The target was a protein adenylyltransferase, with the sequence: MEKLRIDLPIEKIEDFCKKWKIQEFALFGSVLREDFRHDSDIDILVTFSEEAKHTLFDLVHMENELKEIFGREVDIVSRRGIETSRNYIRRNAILNSAEAVYAA

The starting binder was an antibody Fv: VH: QVQLVQSGAEVKKPGESLKISCKGSGYTFTNFLIGWVRQKPGKGLEWVGIIDPKQGRARYSPSFQGLVTFSADKSSSTAYLQWSSLQASDTAIYYCARGGIAPEDDGSIVWGQGTTVTVSS VL: QSVLTQPPSASGTPGQRVTISCSGGSSNLDGMDVNWYQQLPATAPKLLIYNDNNRFSGVSDRFSGSKSGTSASLAISGLQSVDEADYFCAATEENDLNELFGGGTKLTVL

Backbone model:
């Protein structure tokens, strides 16, 4: 059952994922719940392919592109980053609730 | 040749404002991000943050959030770092750097020569 | 202080191999990309190694990087007097879009 609270620009998301070598693009957080507001951030979980060799500059550029794609603020979490996080509560909450919208 | 040329050395007193510049040439300024790095005397490097000059959008290191402001002027191909109120602890060399845009770009990082900022009573 | 720990100094003689360590302490460097910078006296830093072990364009194959667990390493083989510089490790925090730097290691070539 889809819980999504916005219409997705799927073609733009697919183009973005191919450009940045993203293996899986998932949504989590309020965009999947009833407390989502028109000014809520879009919470995004990305899984990079093993070939991806991204710098900090690349990560900032990705965030800026996604803000344009969604027309609002985004919060990008990498799967590698959250899986290696000491914050077990946040890690489990994200990984258990995230819903993929693109997979290579 | 791709270059970043920074403004000259500054000597200031605590509480004064300051705006230093980083002028890009030899490339399309709005296609690349500009990062800022601080180096205090005798110390290592510190990430200050990054600006996208195309959109004017800045992201600051947590240590610098609220302490500095980035801006960019597309017509002059110049990025700026500014303080509204300098402190002695802001004494450092400040470098700008231009990074790559996409994974398959040559990824060249180009550094400015640094601007020395001295803040003393 | 620095989030990443480096020895403050290292030394070697021409032709030797020198290794500079970078420790994240309790931080898990496995979840971060490690970069290495060279800073010659009175100059801007120069990227040597990115994404743990990739040499940047134009960097000599005498430089190599590695990472394991909470630790990373820069190795310089065939040491030359021109290698005398400060060396900084850095780690990219993907989820906070931030770069964390080590305190630097001053390499002296004897």
């Amino acid at each position: 059952m889809e819980k999504l609270r916005i219409d997705l620009p799927i073609e733009k998301i697919e183009d973005f994922c191919k450009k940045w070598k993203i293996q899986e693009f998932a949504l989590f957080g309020s965009v999947l719940r009833e407390d989502f507001r028109h000014d809520s951030d879009i919470d995004i979980l990305v899984t990079f392919s093993e070939e991806a060799k991204h710098t900090l500059f690349d990560l900032v550029h990705m965030e800026n592109e996604l803000k344009e794609i969604f027309g609002r603020e985004v919060d990008i979490v990498s799967r590698r980053g959250i899986e290696t996080s000491r914050n077990y509560i946040r890690r489990n909450a994200i990984l258990n609730s995230a819903e993929a919208v693109y997979a290579a | 040749q791709v270059q970043l040329v920074q403004s000259g050395a500054e000597v200031k007193k605590p509480g004064e404002s300051l705006k230093i510049s980083c002028k890009g040439s030899g490339y399309t300024f709005t296609n690349f991000l500009i990062g800022w790095v601080r180096q205090k005397p005798g110390k290592g490097l510190e990430w200050v943050g990054i600006i996208d000059p195309k959109q004017g959008r800045a992201r600051y290191s947590p240590s610098f959030q609220g302490l500095v402001t980035f801006s960019a002027d597309k017509s002059s191909s110049t990025a700026y770092l500014q303080w509204s109120s300098l402190q002695a602890s802001d004494t450092a060399i400040y470098y700008c750097a231009r990074g790559g845009i996409a994974p398959e770009d040559d990824g060249s990082i180009v550094w400015g020569q640094g601007t020395t900022v001295t803040v003393s009573s | 202080q620095s989030v990443l720990t480096q020895p403050p100094s290292a030394s070697g003689t021409p032709g030797q191999r020198v290794t500079i360590s970078c420790s994240g302490g309790s931080s898990n460097l496995d979840g971060m990309d490690v970069n290495w910078y060279q800073q010659l006296p009175a100059t801007a830093p120069k990227l040597l190694i990115y994404n743990d072990n990739n040499r940047f364009s134009g960097v000599s194959d005498r430089f190599s990087g590695s990472k394991s667990g909470t630790s990373a390493s820069l190795a310089i083989s065939g040491l030359q007097s021109v290698d005398e510089a400060d060396y900084f490790c850095a780690a990219t925090e993907e989820n906070d879009l931030n770069e964390l730097f080590g305190g630097g290691t001053k390499l002296t070539v004897l």

The site centred on a target helix that presented a hydrophobic patch of L56, F57, L59 and V60, followed by the polar H61, E63, N64, K67 and E68. The heavy chain covered F57 and the polar end. The light chain covered L56 and reached out to the K53 loop and the stretch from V77 to R80. Binder residues here are marked heavy or light and numbered sequentially along each chain, and unmarked residues belong to the target. All structures and binding effects were computed, and none was measured.

The first variant combined heavy G35A and heavy R59Q. The glycine had only grazed F57, while the arginine formed a salt bridge with E63. With both substitutions in place, predicted binding fell below that of the starting design. The alanine rested against F57, and the glutamine held E63 through a hydrogen bond. Giving up the charge pair may have cost more than a methyl group returned, though the two effects could not be separated.

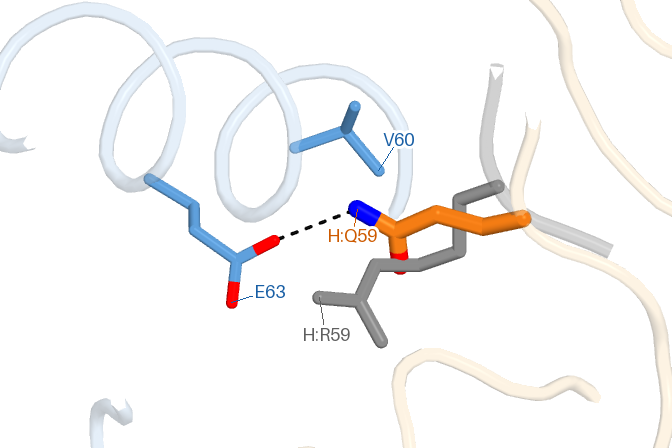
Heavy R59Q is shown with the old side chain in gray, the new one in orange, and target V60 and E63 in blue. Here and below, any dashes link polar atoms that lie close in one sampled model; the description keeps to bonds found in a majority of the models.

Light L97V and light E99T came together in CDR-L3. The leucine had lain across L59, V60 and E63, and the glutamate just reached L56. The pair was expected to lower affinity sharply. No reliable complex emerged, so there were no new contacts to read. A shorter valine might have fallen short of the helix, but the loss could equally have come from replacing the glutamate.

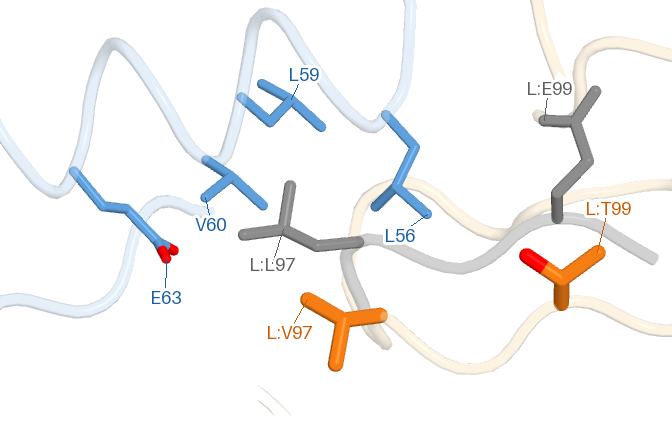
Light L97V and light E99T are shown with target L56, L59, V60 and E63.

Light T92I changed a CDR-L3 threonine that sat against L56. Predicted affinity went up, and this variant became the parent, the design on which further substitutions were made. The isoleucine stayed on L56, and trading a hydroxyl for hydrocarbon probably suited that leucine. Elsewhere, heavy I101 met W20, heavy I109 met F57 and light Y50 met T55, while light E94 left L59 and light N95 lost a hydrogen bond to S78. The whole Fv seemed to have settled a little differently.

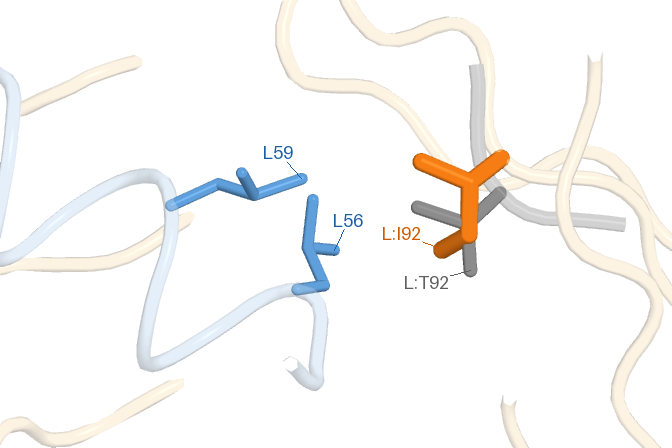
Light T92I is shown beside target L56 and L59.

Heavy G100K was paired with light L97H. The glycine, in CDR-H3, had brushed F57, D58 and H61, and the leucine covered L59, V60 and E63. Against the parent, the computed outcome was a loss. The lysine's backbone hydrogen-bonded to H61, and the histidine bonded to E63 but no longer covered L59 and V60. Salt bridges appeared in CDR-H2, while CDR-H3 lost contacts with W20, F57 and D58. The added polar contacts apparently did not repay the lost packing.

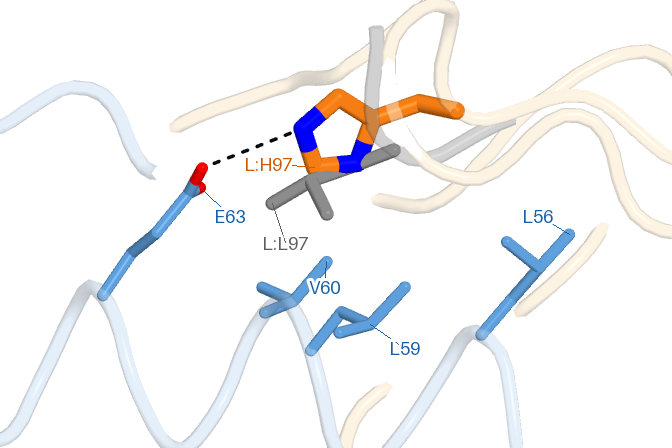
Light L97H is shown with target L56, L59, V60 and E63.

Heavy G99Y put an aromatic ring on a CDR-H3 glycine that had made marginal contact with F57. Predicted affinity was severely compromised, and the Fv could not be placed with confidence. The likely explanation was a lack of room for a large side chain, or a backbone conformation that depended on glycine.

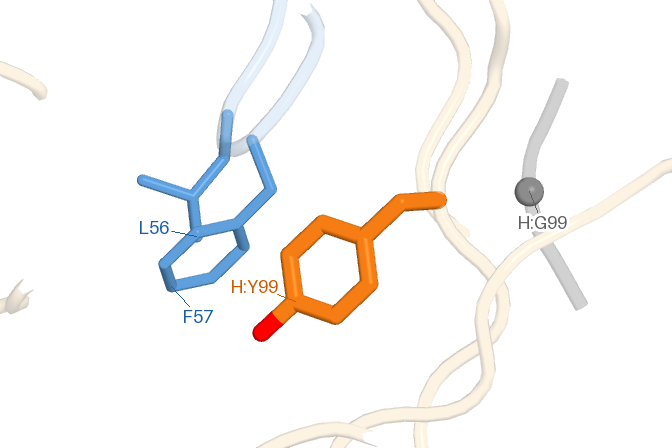
Heavy G99Y is shown near target L56 and F57.

Heavy L33R and heavy I101V replaced a CDR-H1 leucine that spanned F57, V60 and H61 and a CDR-H3 isoleucine that leaned on W20 and H61. The binder bearing both was modelled as engaging less tightly than the parent. The arginine kept the leucine's partners and added a hydrogen bond to H61, but the valine only skimmed W20 and D58. Heavy W47 also came off F57, and heavy I50 off L56. Either a charge beside the hydrophobic patch or the shorter CDR-H3 side chain could have been responsible.

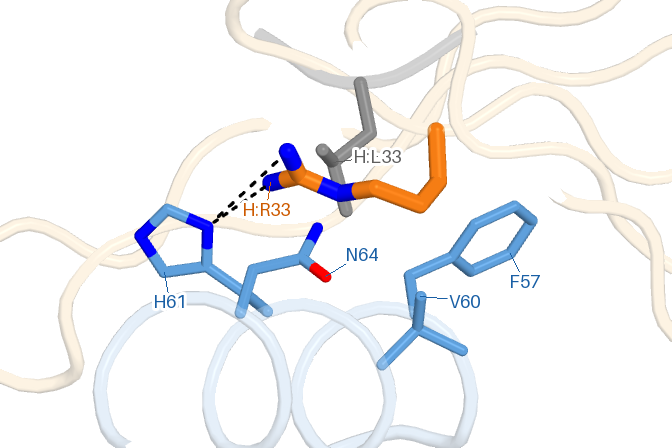
Heavy L33R is shown with target F57, V60, H61 and N64.

Light I92P returned to the isoleucine on L56. With proline there, predicted binding fell steeply, and no dependable binding mode remained. Threonine and isoleucine are both β-branched and keep a backbone amide hydrogen, so proline probably disturbed the conformation at the base of CDR-L3.

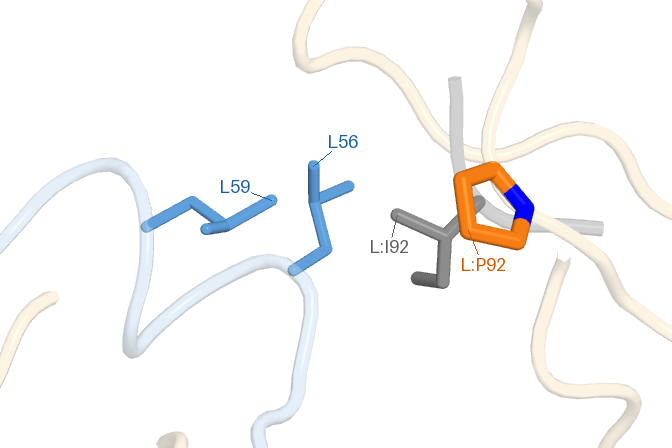
Light I92P is shown beside target L56 and L59.

Light E99V changed only the glutamate at the edge of L56. It was expected to lower affinity greatly. The valine made just as little contact with L56. Light E94 and light L97 gained some packing, but heavy I50 left L56, heavy I101 left W20, and heavy A102 lost its backbone hydrogen bond to D58. The local contacts did not explain so large a loss. The glutamate may have supported the loop or the pairing of the chains, which would also fit the variant containing light E99T.

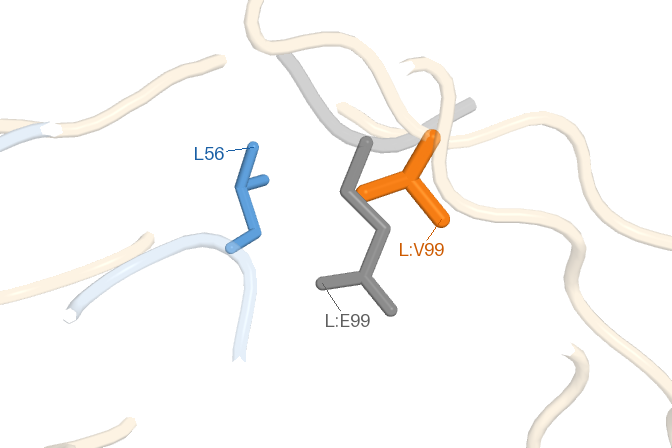
Light E99V is shown near target L56.

Heavy A58T, in CDR-H2, and heavy P103M, in CDR-H3, altered residues with no persistent target contact in the parent. Predicted affinity went up, and both substitutions were carried forward in the new parent. The threonine remained clear of the target, the methionine lightly touched K21 and K53, and heavy R57 now lay against N64. These small changes did not clearly account for the gain. A subtle adjustment of either loop was plausible, and neither substitution could be credited alone.

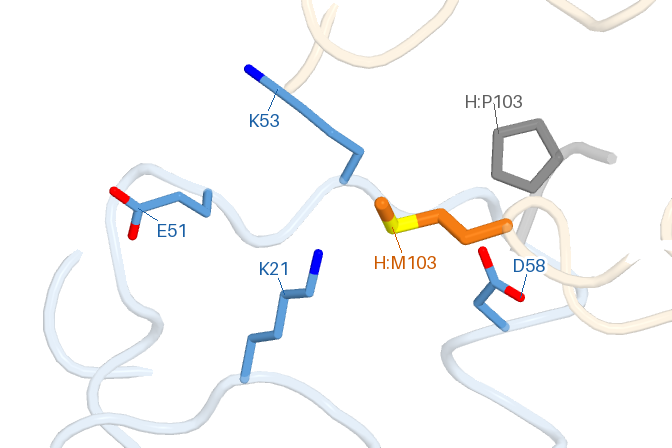
Heavy P103M is shown with target K21, E51, K53 and D58.

Light D33S came with light N51D. The CDR-L1 aspartate had formed a salt bridge with R80, while the CDR-L2 asparagine contacted K53 and hydrogen-bonded to the H54 backbone. The computed outcome was a wash, and the parent was kept. The serine scarcely reached H54 and R80, but the new aspartate retained the asparagine's contacts and took over the bridge to R80. An acid on either loop appeared able to serve that arginine.

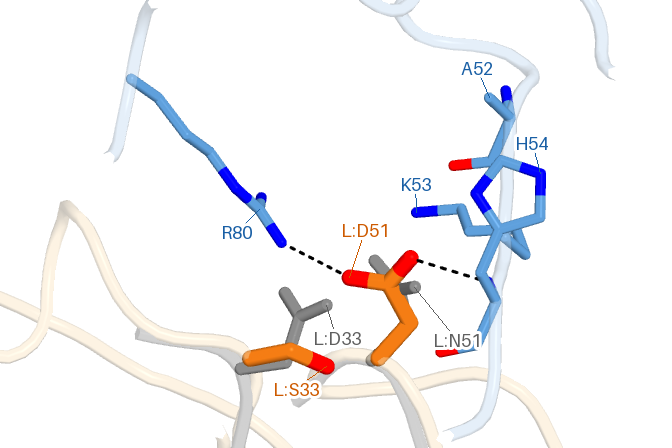
Light N51D and light D33S are shown with target A52, K53, H54 and R80.

Light N98P replaced a CDR-L3 asparagine that had only glancing contact with L56. Modelled affinity was badly compromised, with no trustworthy placement on the target. Since there was little direct contact to lose, the proline probably distorted the loop that presented the neighbouring light L97.

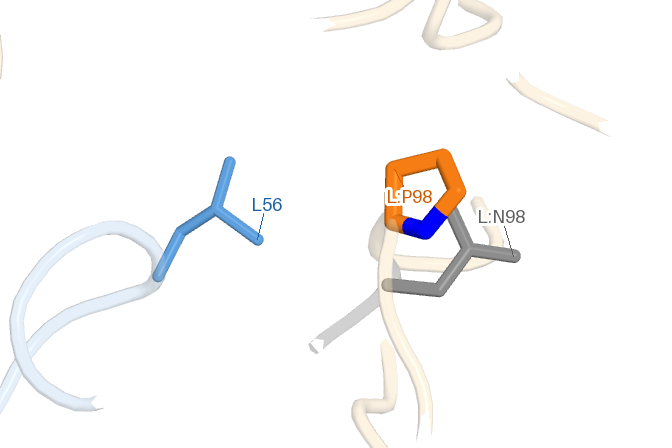
Light N98P is shown near target L56.

Heavy G99K and heavy I109D introduced opposite charges into CDR-H3. In this parent the glycine's backbone hydrogen-bonded to H61, and the isoleucine rested on F57. Together they were expected to reduce affinity heavily, and the resulting complex was too uncertain to interpret. Crowding at the glycine would agree with heavy G99Y, although a carboxylate against F57 could also have been costly.

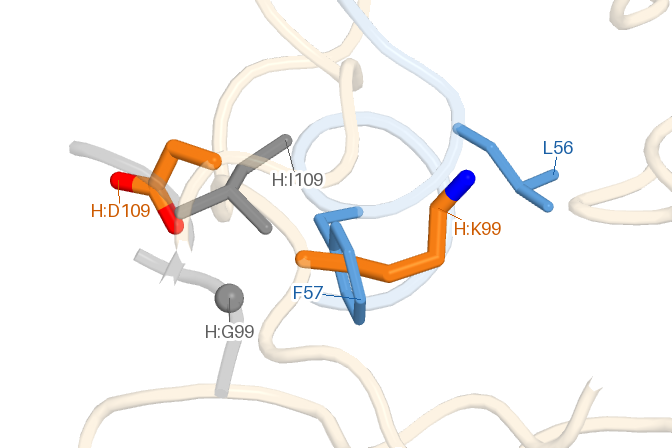
Heavy G99K and heavy I109D are shown near target L56 and F57, with the variant laid onto the parent's pose.

Light N28D added a charge at a CDR-L1 position that had no lasting contact with the target. This binder was predicted to engage about as tightly as the parent, which was retained. The aspartate found no partner on the target either, presumably because it lay outside the interface.

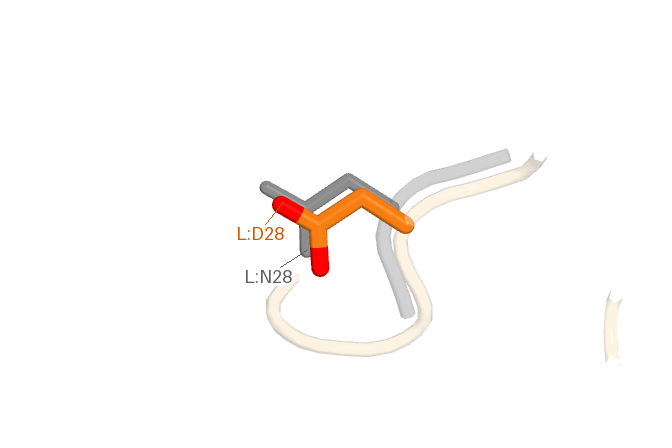
Light N28D is shown with no target residue close enough to draw.

Light Y50F removed the hydroxyl from a framework tyrosine lying along K53, H54 and T55. With phenylalanine in place, predicted binding stayed about level, and the substitution was not carried forward. The same contacts persisted, suggesting that the ring supplied whatever this position contributed.

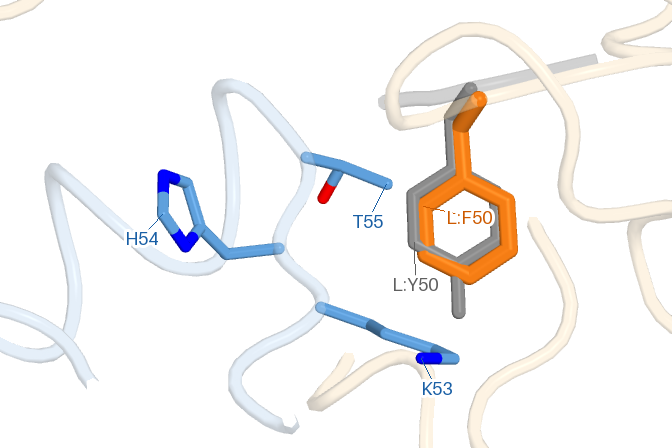
Light Y50F is shown beside target K53, H54 and T55.

Heavy L33S was combined with heavy R57E. The leucine had covered F57, V60 and H61. The arginine, in CDR-H2, lay against N64 and the like-charged K67 while forming a salt bridge with E68. The pair was expected to lower affinity. The glutamate bridged to K67 but came close to E73, exchanging one repulsion for another. The serine hardly reached the helix, and heavy W47 and heavy I50 lost their respective contacts with F57 and L56. Thinner hydrophobic cover was a plausible cause, though the charge reversal may have shared in it.

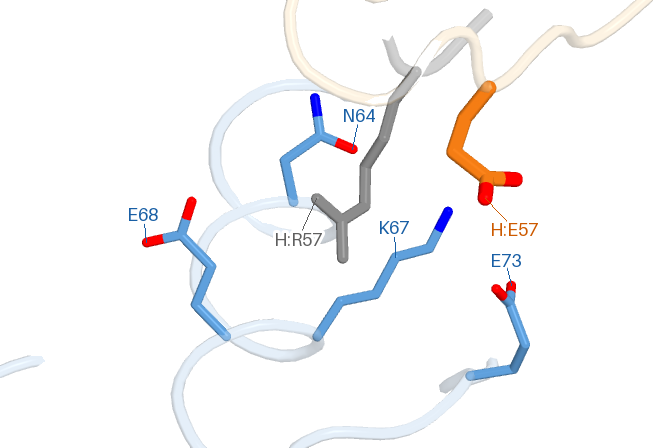
Heavy R57E is shown with target N64, K67, E68 and E73.

Heavy R57E was also tried with heavy G99F, changing the arginine that bridged to E68 and the glycine whose backbone bonded to H61. Relative to the parent, the predicted outcome was a large loss. The Fv adopted a different pose, with the glutamate against F57 and hydrogen-bonded to H61, and the phenylalanine making no consistent contact. As with tyrosine and lysine, bulk at heavy position 99 seemed incompatible with the original fit, though this variant did not isolate it.

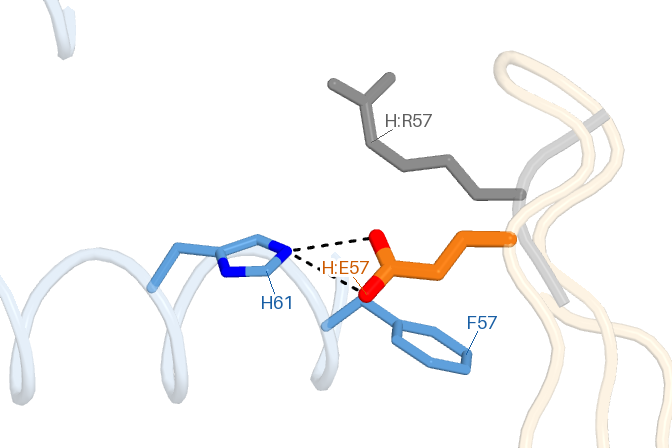
Heavy R57E is shown near target F57 and H61, with the parent laid onto the variant's pose.

Heavy G35K accompanied light N95I. The glycine had been at the fringe of F57, while the CDR-L3 asparagine contacted V77 and hydrogen-bonded to the S78 backbone. Predicted affinity was compromised. The lysine lay against F57 as heavy W47 lost that contact, the isoleucine shifted to G81 and I82, and light L97 left E63. The lysine may have displaced a better partner for F57, or the loop may have missed its hydrogen bond to the target strand.

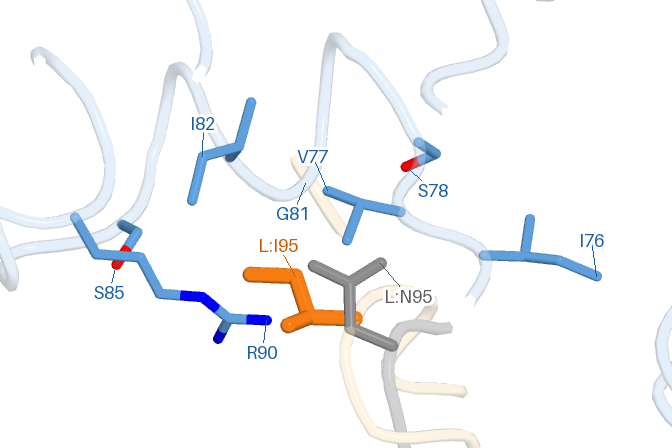
Light N95I is shown with target residues including V77, S78, G81 and I82.

The best design overall carried light T92I, heavy A58T and heavy P103M. It had a confidently modelled interface and was predicted to bind far better than the start. Its sequence was: VH: QVQLVQSGAEVKKPGESLKISCKGSGYTFTNFLIGWVRQKPGKGLEWVGIIDPKQGRTRYSPSFQGLVTFSADKSSSTAYLQWSSLQASDTAIYYCARGGIAMEDDGSIVWGQGTTVTVSS VL: QSVLTQPPSASGTPGQRVTISCSGGSSNLDGMDVNWYQQLPATAPKLLIYNDNNRFSGVSDRFSGSKSGTSASLAISGLQSVDEADYFCAAIEENDLNELFGGGTKLTVL

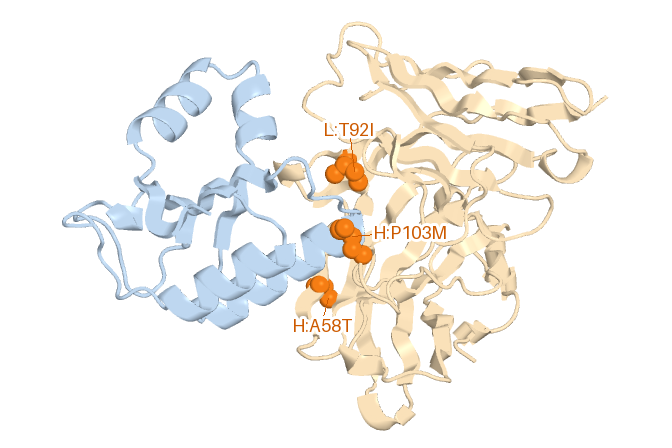
The whole final complex is shown with the target in pale blue, the binder in pale orange, and the side chains that differ from the start as orange spheres.

The predictions favored a binder that covered L56, F57, L59 and V60 with hydrophobic side chains. Heavy L33, heavy W47, heavy I50, heavy I109, light I92 and light L97 provided that cover, with the cleanest evidence for isoleucine over threonine at light position 92. Heavy I101 extended the packing to W20 and H61. Around this core, the favored design matched polar groups, with heavy R59 on E63, heavy R57 on E68, heavy D52 on N64, light N95 on the S78 backbone, and light E94 and light D33 on R80. The rim tolerated moving an acid from light position 33 to 51, or dropping the hydroxyl of light Y50.

The predictions also favored keeping heavy G99 and light E99, although their direct contacts were modest. They ran against bulk at heavy position 99 and proline at light positions 92 and 98. Less certainly, because those substitutions came in pairs, they also ran against enlarging heavy G35 and against exchanging the core's hydrophobic side chains for polar or charged ones, even where a new hydrogen bond resulted.